User: The target is excinuclease ABC subunit C from Microbacterium: MPFTYILRCADGTFYAGSTRDLGRRIEQHEAGMGSAYTRRRLPVELAWSGEFERIDDAFAWEKRIQGWSHAKREAFILGGIDAVRGWSVRTRHSP

The starting nanobody, numbered sequentially along its chain, is: QVQLQESGGGLVQAGGSLRLSCAASGNIFSISLMGWYRQAPGKEREFVAAIWGDGTAKYADSVKGRFTISRDNAKNTVYLQMNSLKPEDTAVYYCASGGQFYWGQGTQVTVSS

Predicted starting complex, target first:
């Protein structure tokens, strides 16, 4: 079952990915075998995940999340899609 | 699979305090973000507070300064200390674990004026 997921890294940044096996992929990241980005920022923790029927949809969501600011990713993790609807209009005036 | 069990809800007078607990059990080996959400009748569920595995906490603006989230990692338990309760805090409070795979059944908090 395909997933999109977000990890919170040790430096407080977020890493987005997609996978067919979430449990195994998280274990890979925790072992320093997931990606260069997360290996340098261990430990990591699962912040959010979403299940999809198709890997293409999970990958599309990964790319969408990767385009977001740190603040938008956090808002999404805590409040879901509704928390980020209209985000750019509400936050353009913040540095 | 993971099971979340809330407790500590009830009826309290405005200005009073309650402490909610959420115990996580089962297969929780990668879940570290824990949070509280609430849903009042006729309203959508809203974020209240969350705590990361390292103890970093986040709060909704409506509860800052009144609610405190904390965790005991040895017990896989998260707490929500609710002070200075107001009638608008009346809701069913849900515990959720990181990854949003798992939700508790909810605990009712009713704040009378």
């Amino acid at each position: 079952m395909p997933f999109t997921y977000i990890l919170r890294c040790a430096d407080g940044t977020f890493y987005a990915g997609s996978t067919r096996d979430l449990g195994r992929r998280i274990e890979q990241h925790e072992a320093g075998m997931g990606s260069a980005y997360t290996r340098r920022r261990l430990p990591v923790e699962l912040a959010w995940s979403g299940e999809f029927e198709r890997i293409d949809d999970a990958f599309a969501w990964e790319k969408r999340i990767q385009g977001w600011s740190h603040a938008k990713r956090e808002a999404f993790i805590l409040g879901g899609i509704d928390a980020v609807r209209g985000w750019s209009v509400r936050t353009r005036h913040s540095p | 699979q993971v099971q979340l069990q809330e407790s500590g809800g009830g009826l309290v007078q405005a200005g009073g305090s309650l402490r909610l607990s959420c115990a996580a059990s089962g297969n929780i080996f990668s879940i570290s973000l824990m949070g509280w959400y609430r849903q009042a009748p006729g309203k959508e569920r809203e974020f209240v507070a969350a705590i990361w595995g390292d103890g970093t906490a986040k709060y909704a603006d409506s509860v800052k300064g009144r609610f405190t989230i904390s965790r005991d990692n040895a017990k896989n338990t998260v707490y929500l200390q609710m002070n200075s309760l107001k009638p608008e805090d009346t809701a069913v409070y849900y515990c959720a674990s990181g990854g949003q795979f798992y939700w508790g059944q909810g605990t009712q908090v009713t704040v009378s004026s």

Reply: The structures and binding effects here may be plausible, but they are computed, not measured.

User: What does G53R do in the binder's CDR2?

Reply: Computed binding stays about level. Arginine keeps glycine's hydrogen bond to target E45, which comes from the backbone and needs no side chain. The starting design remains the running best.

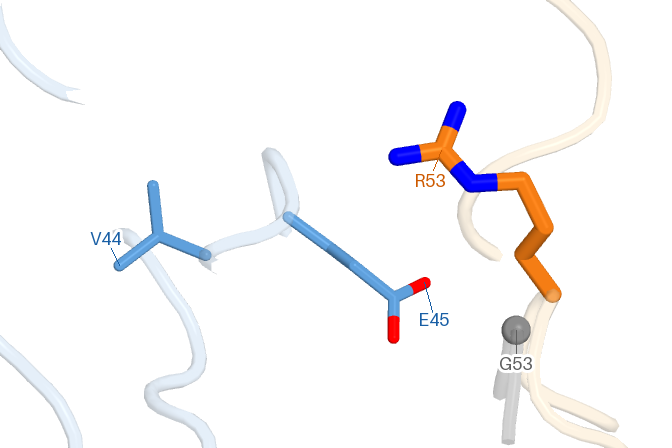
G53R beside target V44 and E45, with the old residue gray, the new one orange and the target blue. The close-ups each come from a single predicted structure, whose polar contacts are dashed; the text follows the consensus of the predictions, so the two can differ.

User: What about S30G in CDR1 with G99A in CDR3?

Reply: There is little change in computed binding, so neither is kept. Position 30 loses a faint contact with target E30. A99 rests against target L46 and hydrogen-bonds to S49 through its backbone, with no evident net benefit.

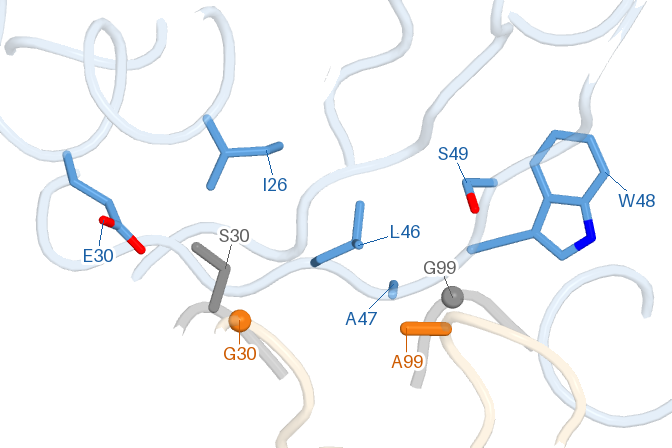
S30G and G99A with target I26, E30 and L46 to S49.

User: And W52M with K58H, both in CDR2?

Reply: Computed binding goes down sharply, with no reliable pose. In the running best, W52 lies against target R8, F14, E45, A47 and I77, while K58 forms a salt bridge with target E74. Losing the broad ring, the dependable positive charge or both could explain the drop.

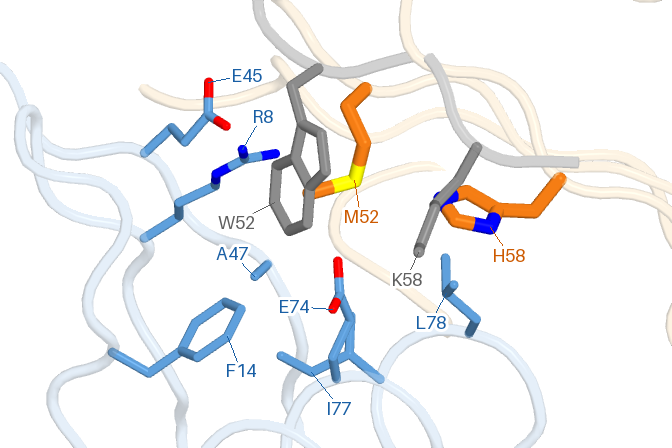
W52M and K58H with target R8, F14, E45, E74, I77 and L78.

User: How does G99K fare alone?

Reply: It sends computed binding far down. Glycine only grazes target A47 and W48, and the lysine variant cannot be placed with confidence. A long, charged side chain probably suits this largely nonpolar patch poorly.

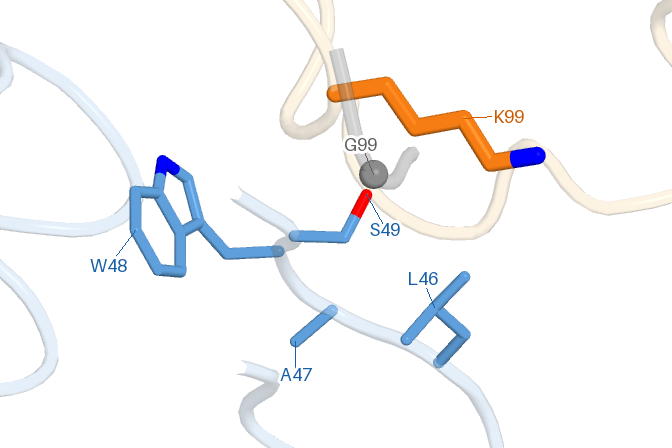
G99K beside target L46, A47, W48 and S49.

User: What if L33V in CDR1 accompanies W52E and D54E in CDR2?

Reply: Computed binding goes down steeply, and the pose is uncertain. Originally, L33 touches target A47 and D54 pairs with target R8. Replacing the binder's tryptophan with an acid near target E45 may cause repulsion, though that substitution is not isolated.

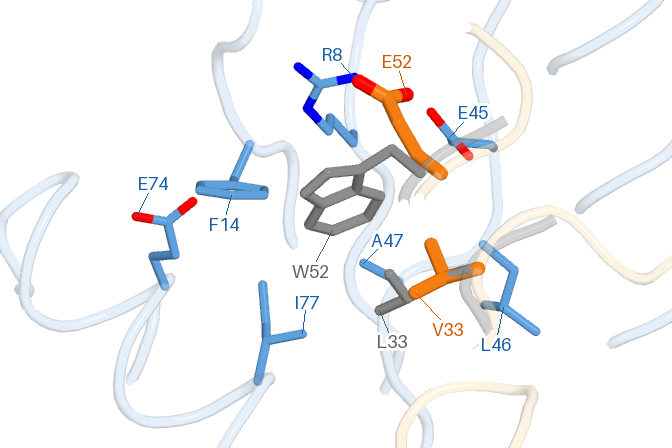
W52E and L33V, overlaid on the earlier pose, with target R8, F14, E45, A47 and I77.

User: What happens with F29N in CDR1 and G53I?

Reply: Computed binding goes down. Neither residue at 29 contacts the target steadily. I53 loses the backbone hydrogen bond to target E45, and binder W52 also stops resting against that glutamate, suggesting that CDR2 sits less snugly.

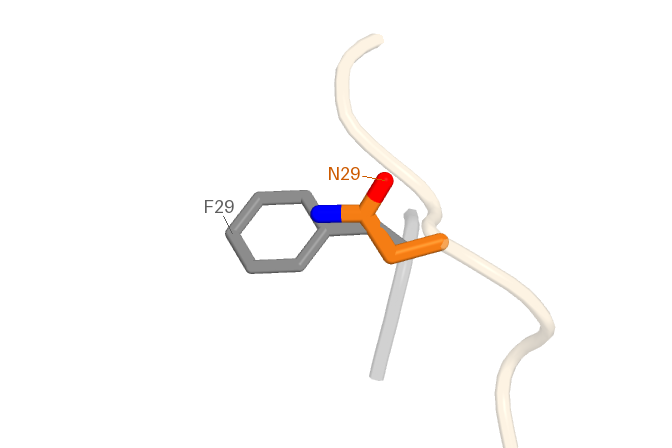
F29N, with the old binder overlaid on the new pose and no target residue close enough to draw.

User: And G53T with G99R and F101L in CDR3?

Reply: Again computed binding goes down. The original residues hydrogen-bond to target E45 or skim A47 to S49, but no trustworthy pose shows what replaces those contacts. R99 may share lysine's difficulty at that position.

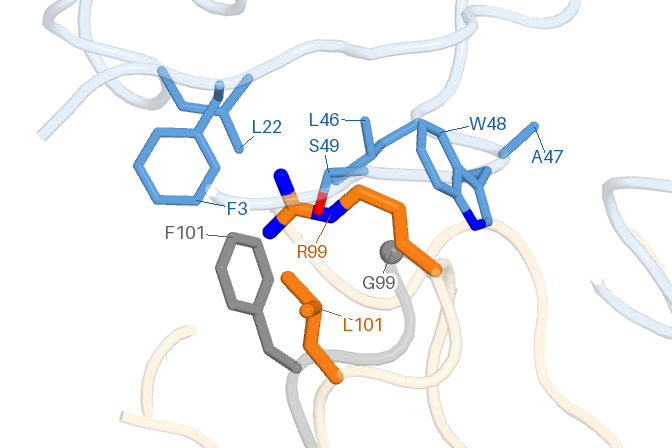
G99R and F101L, overlaid on the earlier pose, with target F3, L22 and L46 to S49.

User: What do L33S, D54Q and K58A do together?

Reply: They bring computed binding far down, leaving no dependable pose. The variant removes the charges that pair with target R8 and E74, along with the leucine against target A47. Any of these losses could matter.

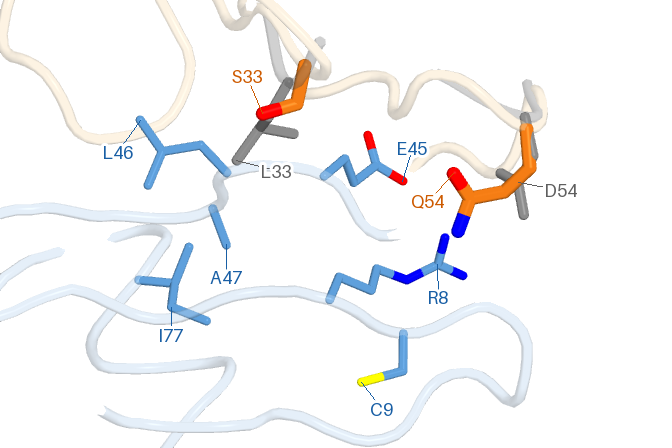
L33S and D54Q, overlaid on the earlier pose, with target R8, E45, A47 and I77.

User: How about G99F with F101I?

Reply: Computed binding is essentially unchanged. F99 covers target L46, A47 and W48, while I101 makes no lasting contact. Binder T56 gains a hydrogen bond to target R8 as G53 loses its bond to target E45, so gains and losses may cancel.

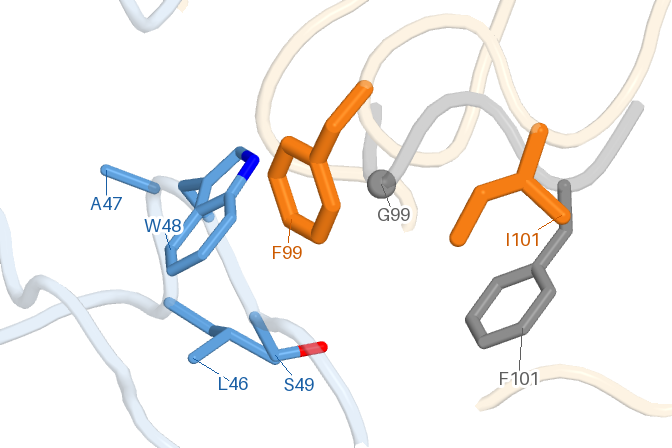
G99F and F101I near target L46 to S49, with the old binder overlaid on the new pose.

User: What does K58N do by itself?

Reply: Computed binding goes down, and the binder's placement becomes uncertain. Lysine pairs with target E74 and leans on L78, a role that short, neutral asparagine probably cannot fill. The starting design is still the running best.

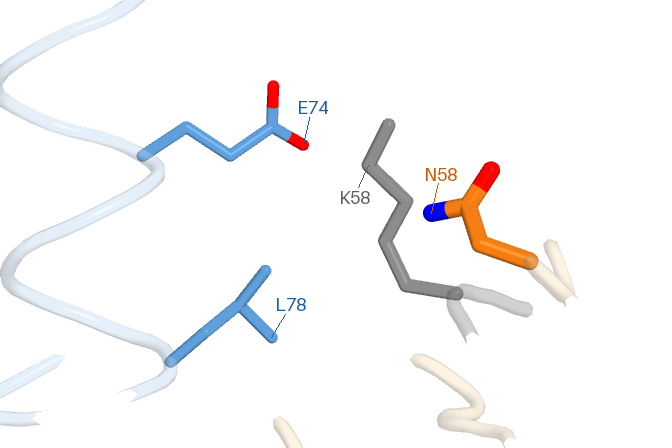
K58N beside target E74 and L78.

User: What about S30R, G99P and F101R?

Reply: Computed binding goes up, making this variant the running best. Where serine hardly reaches the target, R30 lies against target I26 and forms salt bridges with E27 and E30 on the same helix. P99 sets its compact ring against target W48, while R101 has no stable contact. The new contacts plausibly help, but no single substitution can be credited.

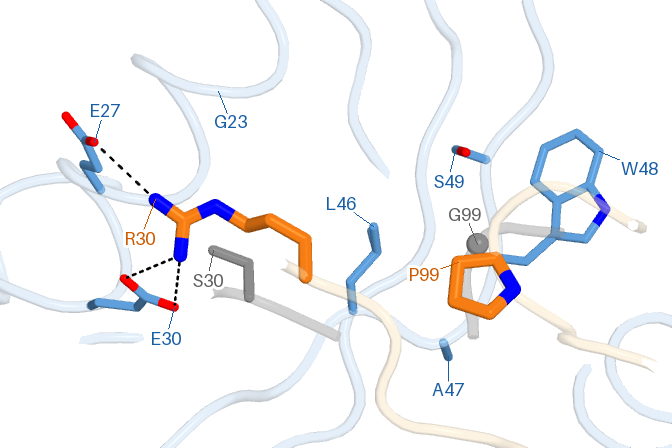
S30R and G99P with target E27, E30 and L46 to S49.

User: From there, what do G53Y and T56E do in CDR2?

Reply: They take computed binding down. Y53 keeps the backbone bond to target E45, and E56 turns a glancing contact with target R8 into a salt bridge. However, binder R30 loses its bridge to target E27 and binder S32 its hydrogen bond to target E45, which may outweigh the gain.

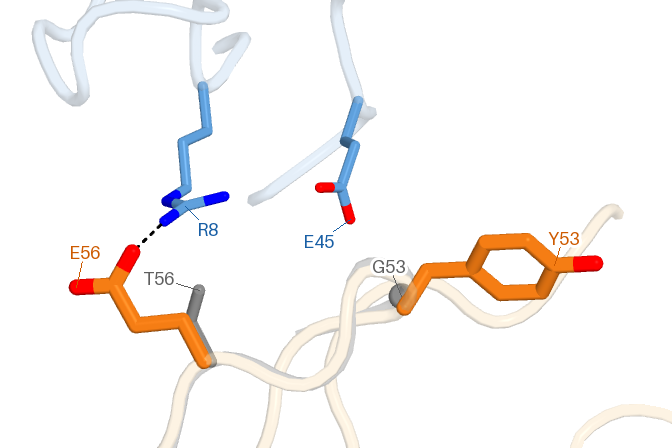
G53Y and T56E beside target R8 and E45.

User: And S32G in CDR1 with P99G?

Reply: Computed binding holds roughly steady, and the running best stands. The glycines give up serine's hydrogen bonds to target E45 and L46 and proline's close fit against target W48. A new salt bridge from binder R101 to target E51 may compensate.

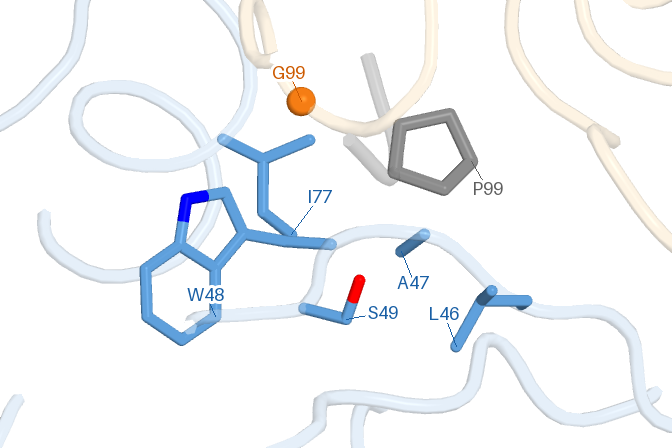
P99G with target L46 to S49 and I77.

User: What comes of A50M in CDR2 with P99F?

Reply: Computed binding goes down a long way. F99 contacts target A47 and W48. M50 presses against target L78, which alanine only brushes, while binder framework residue Y37 loses its packing there. Since the earlier F99 variant is tolerated, crowding by methionine is a plausible but unproven cause.

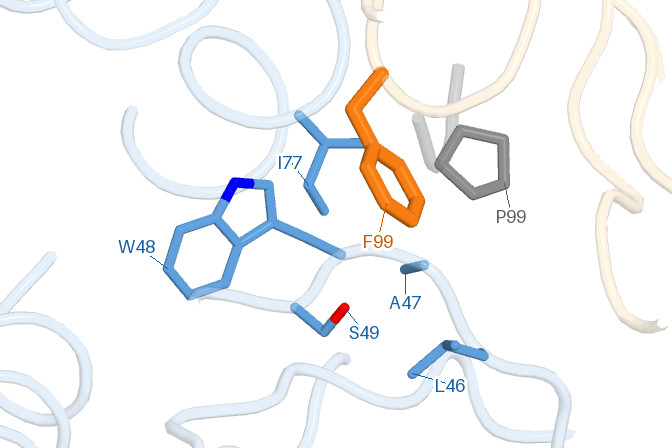
P99F near target L46 to S49 and I77, with the old binder overlaid on the new pose.

User: How does R30M fare with Q100R in CDR3?

Reply: Computed binding goes up, and both join the running best. M30 trades the helix salt bridges for nonpolar contact with target L46, while binder F29 settles against target I26. Unlike the unengaged glutamine, R100 hydrogen-bonds to the backbone of target F76, I77 and L78. Arginine suits the exposed carbonyls at a helix end, though its contribution is not isolated.

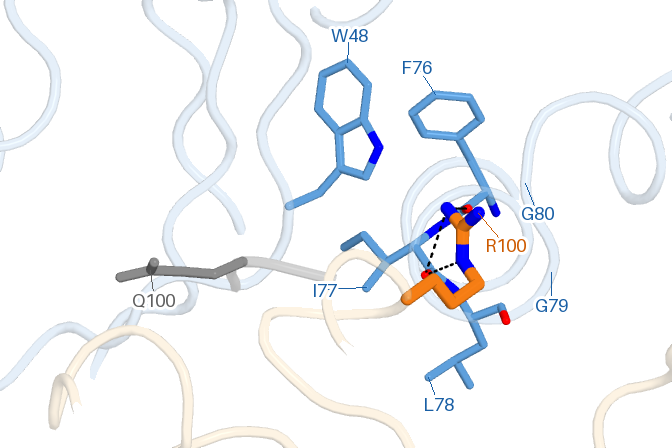
Q100R near target W48 and F76 to G80, with the old binder overlaid on the new pose.

User: What does W52Y do?

Reply: Computed binding goes up strongly, and this becomes the running best. Tyrosine keeps contact with target R8 and E45, gives up F14, A47 and I77, and adds a hydrogen bond to target E74. Binder P99 now meets target I77. A smaller ring tipped with a hydroxyl appears to suit these charged surroundings better.

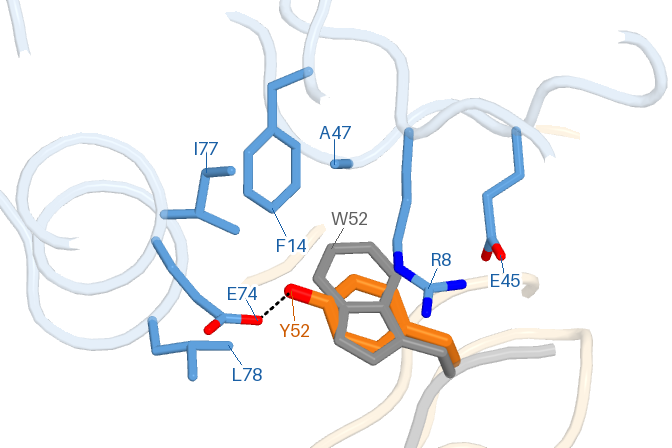
W52Y among target R8, F14, E45, A47, E74 and I77.

User: Which design is best overall, and what does this target want?

Reply: The best carries S30M, W52Y, G99P, Q100R and F101R, with computed binding far above the start: QVQLQESGGGLVQAGGSLRLSCAASGNIFMISLMGWYRQAPGKEREFVAAIYGDGTAKYADSVKGRFTISRDNAKNTVYLQMNSLKPEDTAVYYCASGPRRYWGQGTQVTVSS

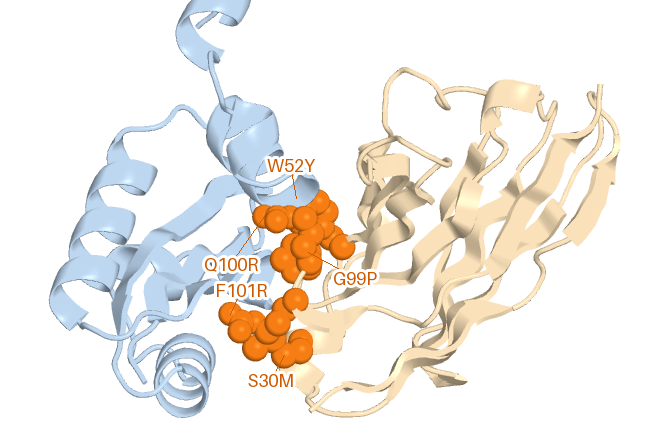
The final complex, with the target pale blue, the binder pale orange and the changed side chains as orange spheres.

The predictions favor tyrosine at binder position 52 and lysine at 58, both engaging target E74; these have the clearest support from single substitutions. In combinations, they favor compact P99 against target A47, W48 and I77, R100 donating hydrogen bonds to the helix end, and nonpolar M30 on target L46.

The modelled interface also uses polar S32 and the G53 backbone at target E45, D54 and T56 at target R8, and R101 at target S49. Nonpolar contact comes from F29 on target I26, L33 on target A47, and framework aromatics Y37 and F47 on target L78.

The predictions disfavor lysine at 99 and losing the charge at 58. More tentatively, because the substitutions come in groups, they argue against arginine at 99, nonaromatic residues at 52, bulk at 50, and CDR2 changes that loosen the hold on target E45.